Minibinder variants against an SIS domain-containing protein

The target was an SIS domain-containing protein: MNYRQTYQSILSECNIALEKVREEDVKQCIELILQAEKVFFIGVGRVKLAIEAFAKRLSHLGVYSVIVGQITEPAMTDKDILIVASGSGESLIPVAIAQKAKQIGGKIIHLGSNPHSSLAPITDVMVRIPVQTKLYLADEIQSEQPMSSLFEQSLLLLGDTIAKMIVEKEKIQLKSLWKFHANLE

Starting binder: SNNSRSLSDVLVDLAERALKAIEDGDDEFLRAFYLDMYGSDVLTPEAIEKIREMAREIIAINEQQHQ

Folding the sequences together gives this model.
């Protein structure tokens, strides 16, 4: 497979995956983000990289974004939310963090593939990207890529999609955002 | 004691449990912790040392934030 065929295959898989994400769940996710005082983020491995990119994008839009474990991490309150990124919804650290966030009274958004995970009983909104992960659920999209790469790629694009939808919803002019980024970068 | 409203306190608790799991031989917990932190569940002696170093670093960073 040559370079063009390879990246076109990846983009095709991502497109199919994102087409299966329910728009109503994305809208509910956006509502929680915009109503929250602080938005906390947790993910592990390569998923963490995608979730941090999402947090950074939201921070540029004025969302008070917090990475769990950062040096100046503020306390969570019941006016805050936690976004948990985990394909399986069974990773030790994300599940433990989510359980604590629910105990505090925060709302939980799960970005994942498995709607029947340990996160399900405590999740207020799930945005499901129904792609193959280590669990191989029957209604998942098959991927030729290794090691859950499709989930991670789709998660990155979902984050940018949500950020762009927030810009359009809040009627923030693209020119004003571009000026803001140029002055701070 | 730690602030009960801090999500990072869960990371500290899990790091402390990892150190105890090394002493107790709780390989199931160690595999889960290593998988999250390093993307592997293969517990070689080198993996155990990485777990120990990471757990101690998580605890130390949290202590600095509360100083």
């Amino acid at each position: 497979m040559n370079y063009r065929q390879t990246y076109q295959s990846i983009l095709s898989e991502c497109n199919i995956a994102l087409e299966k994400v329910r728009e109503e769940d994305v809208k509910q996710c956006i509502e929680l983000i915009l109503q929250a005082e602080k938005v906390f983020f947790i993910g592990v491995g390569r998923v963490k990289l995608a979730i941090e990119a999402f947090a950074k994008r939201l921070s540029h839009l004025g969302v008070y974004s917090v990475i769990v474990g950062q040096i100046t991490e503020p306390a969570m309150t019941d006016k805050d939310i936690l976004i948990v990124a985990s394909g399986s919804g069974e990773s030790l650290i994300p599940v433990a963090i989510a359980q604590k966030a629910k105990q505090i009274g925060g709302k939980i958004i799960h970005l994942g593939s498995n709607p029947h995970s340990s996160l399900a009983p405590i999740t207020d909104v799930m945005v499901r990207i129904p792609v193959q992960t280590k669990l191989y659920l029957a209604d998942e999209i098959q991927s030729e890529q290794p090691m859950s790469s499709l989930f991670e790629q789709s998660l990155l694009l979902l984050g940018d999609t949500i950020a762009k939808m927030i810009v359009e919803k809040e009627k923030i002019q693209l020119k004003s955002l571009w000026k803001f980024h140029a002055n701070l970068e | 004691s730690n602030n009960s409203r801090s999500l990072s306190d869960v990371l500290v608790d899990l790091a402390e449990r990892a150190l105890k799991a090394i002493e107790d031989g709780d390989d199931e917990f160690l595999r889960a912790f290593y998988l999250d932190m390093y993307g592997s569940d293969v517990l070689t002696p080198e993996a155990i040392e990485k777990i120990r170093e990471m757990a101690r670093e998580i605890i130390a960073i949290n202590e600095q934030q509360h100083q």

All structures described here, and all gains, losses and ties in binding, were computed rather than measured.

Mutant 1. The binder received two replacements, S to G at position 8 and Q to R at position 65. S8, in helix 1, had hydrogen-bonded to target E73, while Q65, in helix 3, had touched target I71 and bonded to the backbone of Q70 and I71. The predicted effect on affinity was beneficial, and this mutant became the current lead. G8 kept a backbone hydrogen bond to target E73, and R65 lay against I71 and formed a salt bridge with E73. Binder F33, D36 and I61 also gained contacts with target I93, G45 and I71, respectively. A closer overall fit may have helped, but neither replacement was tested alone.

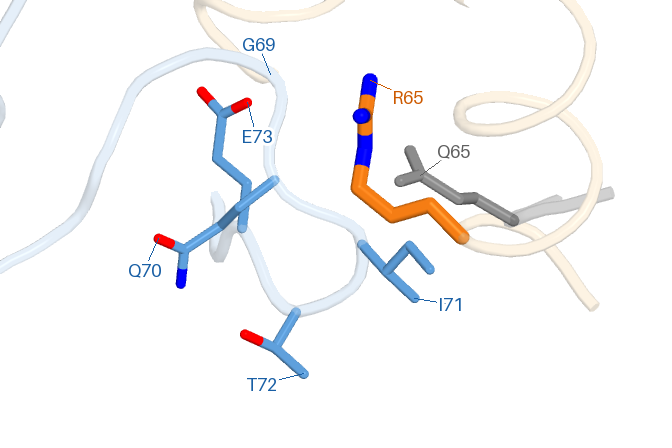
Q to R at position 65 near target Q70, I71 and E73, with the old side chain gray, the new one orange and target residues blue. These views use one predicted model apiece and draw its polar contacts as dashes; the text follows the consensus of the predictions, so the two can differ.

Mutant 2. F to W at position 33 was paired with D to V at position 36, both in helix 2. F33 had rested on target L92 and I93, and D36 had hydrogen-bonded to their backbone while also touching V44 and S91. With these in place, the binder was predicted to fall far short of the current lead. No reliable bound arrangement emerged. Valine cannot make aspartate's side-chain hydrogen bonds, a plausible cause, although the larger tryptophan may have contributed.

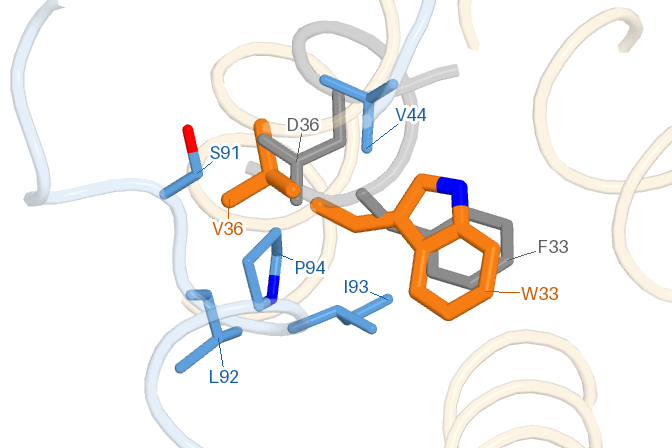
D to V at position 36 and F to W at position 33, with target V44, S91, L92 and I93.

Mutant 3. L to F at position 11 came with D to S at position 36. L11, in helix 1, had touched target I93, one of the residues whose backbone D36 engaged. The pair likely disfavored complex formation by a wide margin. F11 reached target I93 and I97, and S36 kept the bonds to the L92 and I93 backbone but lost V44 and G45. Those bonds may be worth less without aspartate's charge and reach, or the phenyl ring may have fitted poorly.

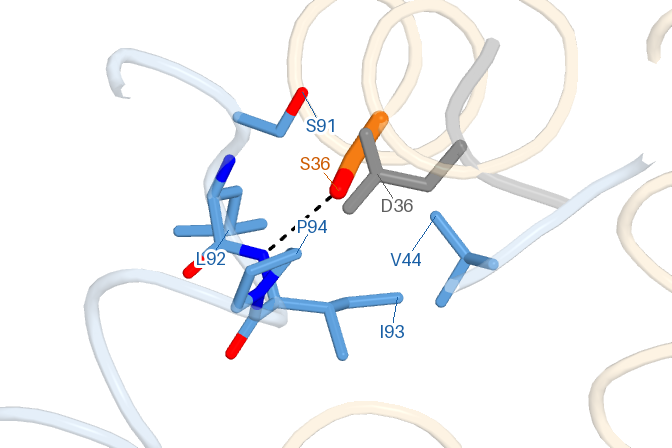
D to S at position 36, with target V44, S91, L92 and I93.

Mutant 4. The replacements were V to L at position 10 and R to A at position 65. V10 had sat against A96, I97 and K100 on a target helix, and R65 against target I71 and E73. Their computed effect on binding was strongly detrimental. The binder could not be placed with confidence. Leucine may have crowded the helix, and alanine was probably too short to stand in for arginine, but the two effects could not be separated.

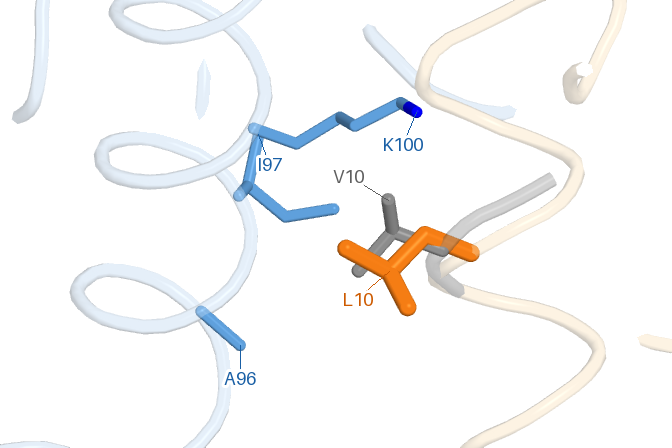
V to L at position 10, with target A96, I97 and K100.

Mutant 5. N to D at position 3 accompanied D to L at position 36. N3, in the binder's opening loop, had no lasting target contact, whereas D36 bonded to the backbone of target L92 and I93. Predicted affinity decreased sharply relative to the current lead. The modelled complex was too uncertain to show new contacts. Leucine resembles aspartate in shape but has a nonpolar side chain, so lost hydrogen bonding seemed the likelier explanation.

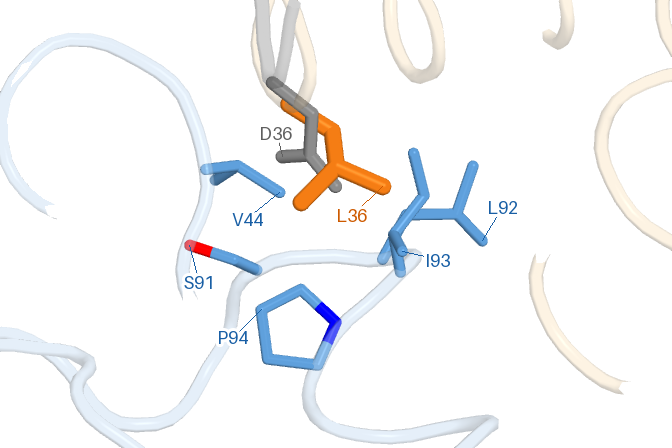
D to L at position 36, overlaid on the current lead's pose beside target V44, S91, L92 and I93.

Mutant 6. F to Y at position 33 added a hydroxyl to the ring that lay on target L92 and I93. With this replacement, binding was likely to be comparable, and the current lead was retained. Y33 touched the same two residues, suggesting that the ring did the work in either form. Elsewhere, binder L11 shifted from target I93 to V68 and I97, and binder R65 lost its salt bridge, at no evident net cost.

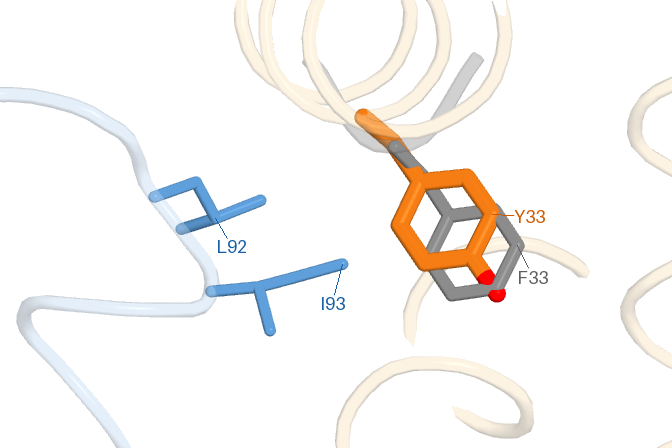
F to Y at position 33, with target L92 and I93.

Mutant 7. Helix 1 took G to D at position 8 and L to M at position 14. G8 had made a backbone hydrogen bond to target E73, and L14 had touched target I93. The expected effect on affinity was highly detrimental. D8 bonded to the backbone of target G69 but brought a negative charge close to E73, which lost its bond with binder L7. M14 moved to target L92. Charge repulsion was a reasonable suspect, though altered packing may also have mattered.

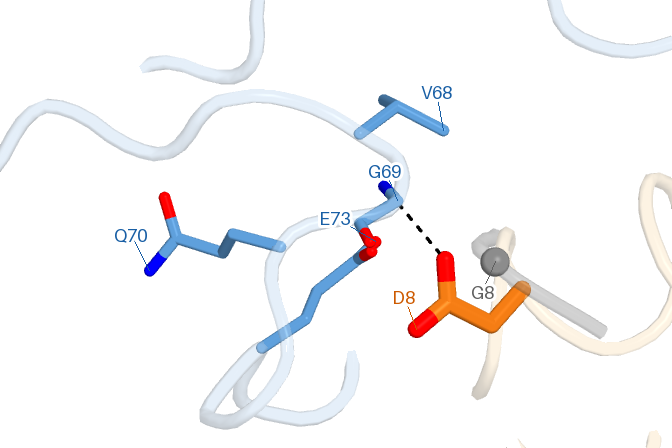
G to D at position 8, with target V68, G69, Q70 and E73.

Mutant 8. L to F at position 11 and L to F at position 14 enlarged two side chains that had both touched target I93. With both rings in place, the modelled binder appeared to underperform the current lead badly. F11 spread over target I42, V68, G69, I93 and I97, and F14 over L92, I93 and A96. However, binder V10, F33 and R65 lost their packing against target K100, L92 and E73, respectively. The added bulk may have won local contacts by unsettling the rest of the interface.

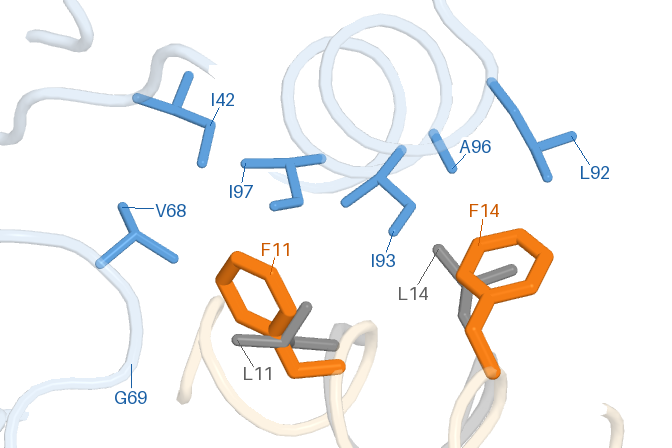
L to F at positions 11 and 14, with target I42, V68, L92, I93 and I97.

Mutant 9. The sole replacement was D to M at position 36, where aspartate had bonded to the backbone of target L92 and I93. It likely disfavored complex formation severely. No dependable pose was found. Because nothing else changed, this was the clearest evidence that D36 mattered. Those target residues begin a helix, where exposed backbone NH groups typically welcome a carboxylate, and methionine presumably could not provide such a cap.

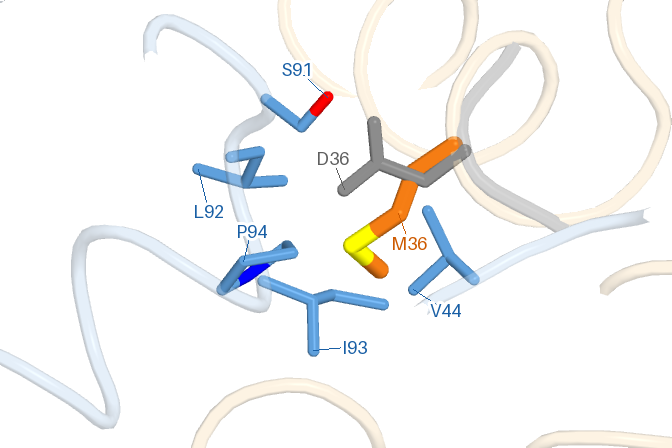
D to M at position 36, overlaid on the current lead's pose beside target S91, L92, I93 and P94.

Mutant 10. S to N at position 6 was combined with L to N at position 7. S6 had only grazed target E73, while L7 had nestled among target F40, V68, M76, I97, K100 and A101. The predicted effect on binding was very unfavorable. The binder's position on the target was left unresolved. A polar amide would probably suit that largely hydrophobic pocket poorly, though a contribution from position 6 could not be excluded.

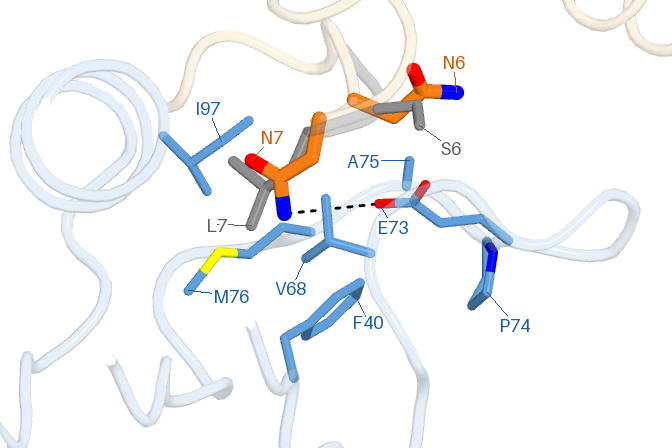
L to N at position 7 and S to N at position 6, with target F40, V68, E73, M76 and I97.

Mutant 11. This mutant carried V to T at position 10 and D to F at position 36. V10 had contacted target A96, I97 and K100, and D36 the start of the same target helix. Computed affinity fell far below that of the current lead. There was no trustworthy complex to inspect. Phenylalanine could not cap the helix and threonine put a hydroxyl on a mostly nonpolar surface, so either might have been responsible.

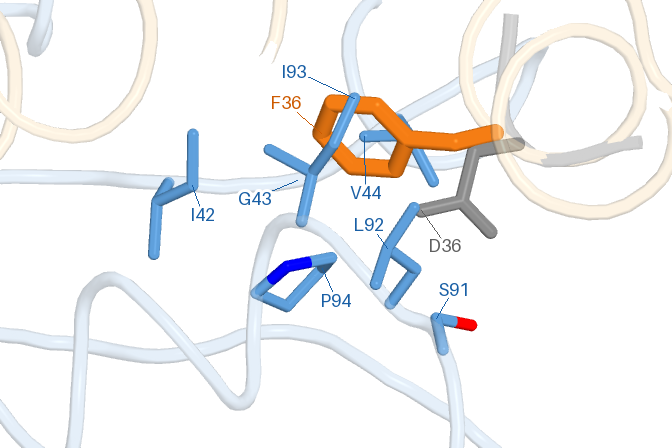
D to F at position 36, overlaid on the current lead's pose beside target I42, V44, L92 and I93.

Mutant 12. L to Q at position 7 was joined by M to E at position 37. L7 had occupied the pocket around target F40, V68 and M76, and M37, in helix 2, had leaned on target I93. With these replacements, binding was likely to be much poorer. No clear binding mode remained. Both put polar groups where hydrophobic side chains had met the target, and the result agreed with mutant 10 in suggesting a nonpolar preference at position 7.

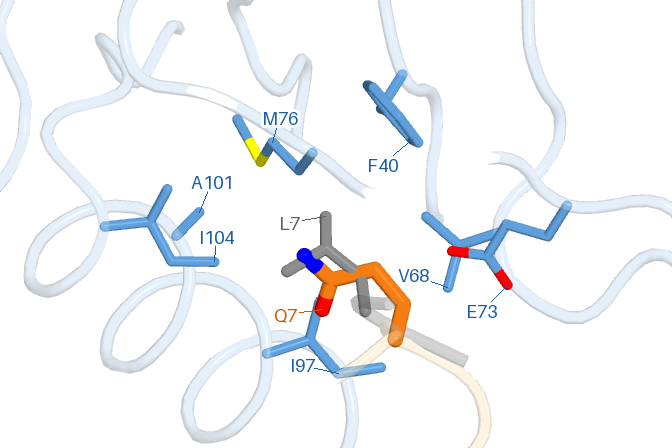
L to Q at position 7, with target F40, V68, M76, I97 and A101.

Mutant 13. D to Q at position 36 was made alongside I to Q at position 61. D36 had held the backbone of target L92 and I93, and I61, in helix 3, had touched target I71. The modelled effect on affinity was severely detrimental. New contacts could not be assigned reliably. Glutamine can form hydrogen bonds, but being longer and uncharged it may have been a poor substitute for aspartate. The share due to position 61 was unknown.

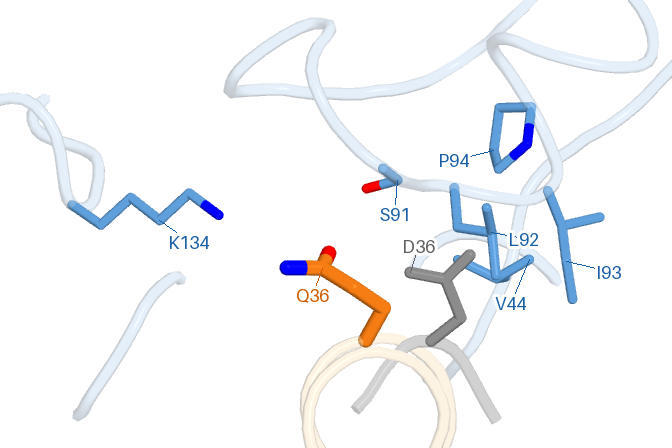
D to Q at position 36, overlaid on the current lead's pose beside target V44, L92, I93 and K134.

Mutant 14. G to S at position 8 restored the starting residue, together with I to R at position 61. G8 had bonded to target E73, and I61 had rested on target I71. With both in place, the binder was predicted to roughly match the current lead, and neither was carried forward. S8 added hydrogen bonds to target G69 and E73, and R61 still touched I71, but binder R65 lost its contacts with E73. These gains and losses may have cancelled.

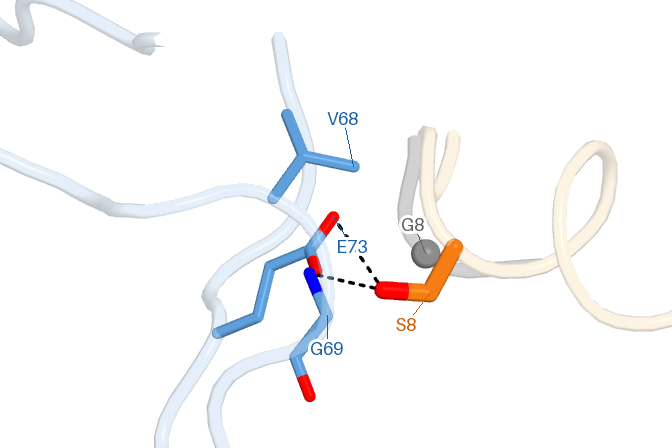
G to S at position 8, with target V68, G69 and E73.

Mutant 15. S to Y at position 6 altered a loop residue that had merely brushed target E73. The replacement likely favored complex formation, and this mutant became the current lead. Y6 lay against target P74 and A75. Aromatic rings often pack well on proline, so the gain plausibly came from covering a small nonpolar patch that serine had left unused.

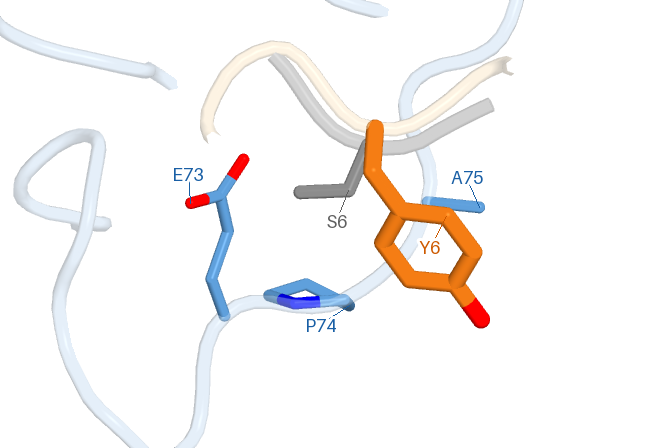
S to Y at position 6, with target E73, P74 and A75.

Mutant 16. The replacements were V to A at position 12, in helix 1, and Y to H at position 38, in helix 2. Neither old residue had touched the target consistently. The computed effect on binding was strongly favorable, and both were kept in the current lead. Neither new residue made steady contact either, and binder Q64 lost its contact with target I71. The contacts did not explain the gain, though an effect on the binder's own fold was possible.

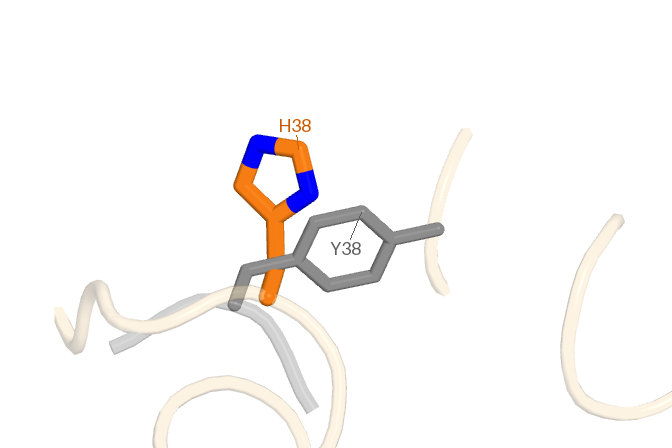
Y to H at position 38, with no target residue near enough to be drawn.

Mutant 17. L to R at position 35 changed a helix 2 residue with no persistent target contact. Predicted affinity was about level with the current lead, which kept its leucine. R35 came near the like-charged target K134, but any repulsion seemed minor, perhaps because both side chains are flexible.

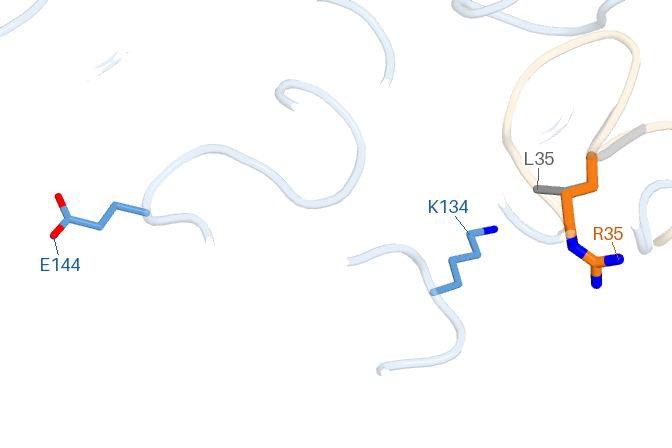
L to R at position 35, with target K134 and E144.

Mutant 18. Y to G at position 6 removed the ring that had covered target P74 and A75. With this replacement, binding was likely to be poorer, so tyrosine stayed. G6 made only glancing contact with target E73, and binder R5 lost its backbone hydrogen bond with target M76. Tyrosine may therefore have both supplied packing and steadied a loop that glycine made more flexible.

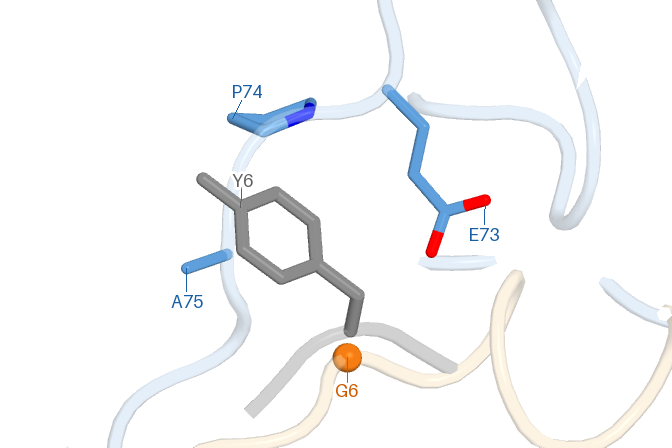
Y to G at position 6, with target E73, P74 and A75.

The best design overall was mutant 16, which differed from the start by carrying Y6, G8, A12, H38 and R65. It was predicted to bind far better than the starting binder, with a confidently modelled interface.

Final binder: SNNSRYLGDVLADLAERALKAIEDGDDEFLRAFYLDMHGSDVLTPEAIEKIREMAREIIAINEQRHQ

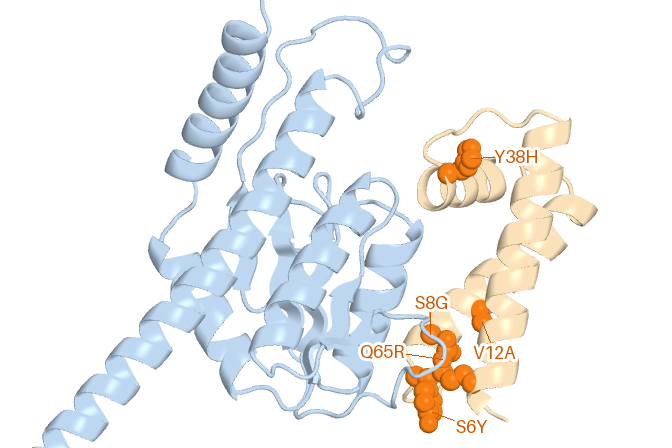
The whole final complex, with the target pale blue, the binder pale orange and the side chains that differ from the start shown as orange spheres.

The predictions favored a binder with two anchors: D36, hydrogen-bonded to the backbone of target L92 and I93, and L7, seated in the pocket around target F40, V68, M76 and I97. Every mutant that changed either fared far worse, although only D to M at position 36 was tested alone. Along the target helix from L92 to K100, the favored designs kept aliphatic V10, L11 and L14, supported by F29, A32, M37 and either F or Y at position 33.

Along the target loop from V68 to M76, the predictions favored tyrosine at binder position 6 and a small, uncharged residue at position 8. R65 lay against target I71 and E73 and, in the final design, bonded to the G69 and Q70 backbone, so its earlier salt bridge appeared dispensable. Binder A12 and H38 were favored as a pair despite making no steady target contact. The changes to avoid, judged mostly from double mutants, were loss of D36, polar residues at position 7, an acid near target E73, and extra bulk at positions 10, 11 and 14.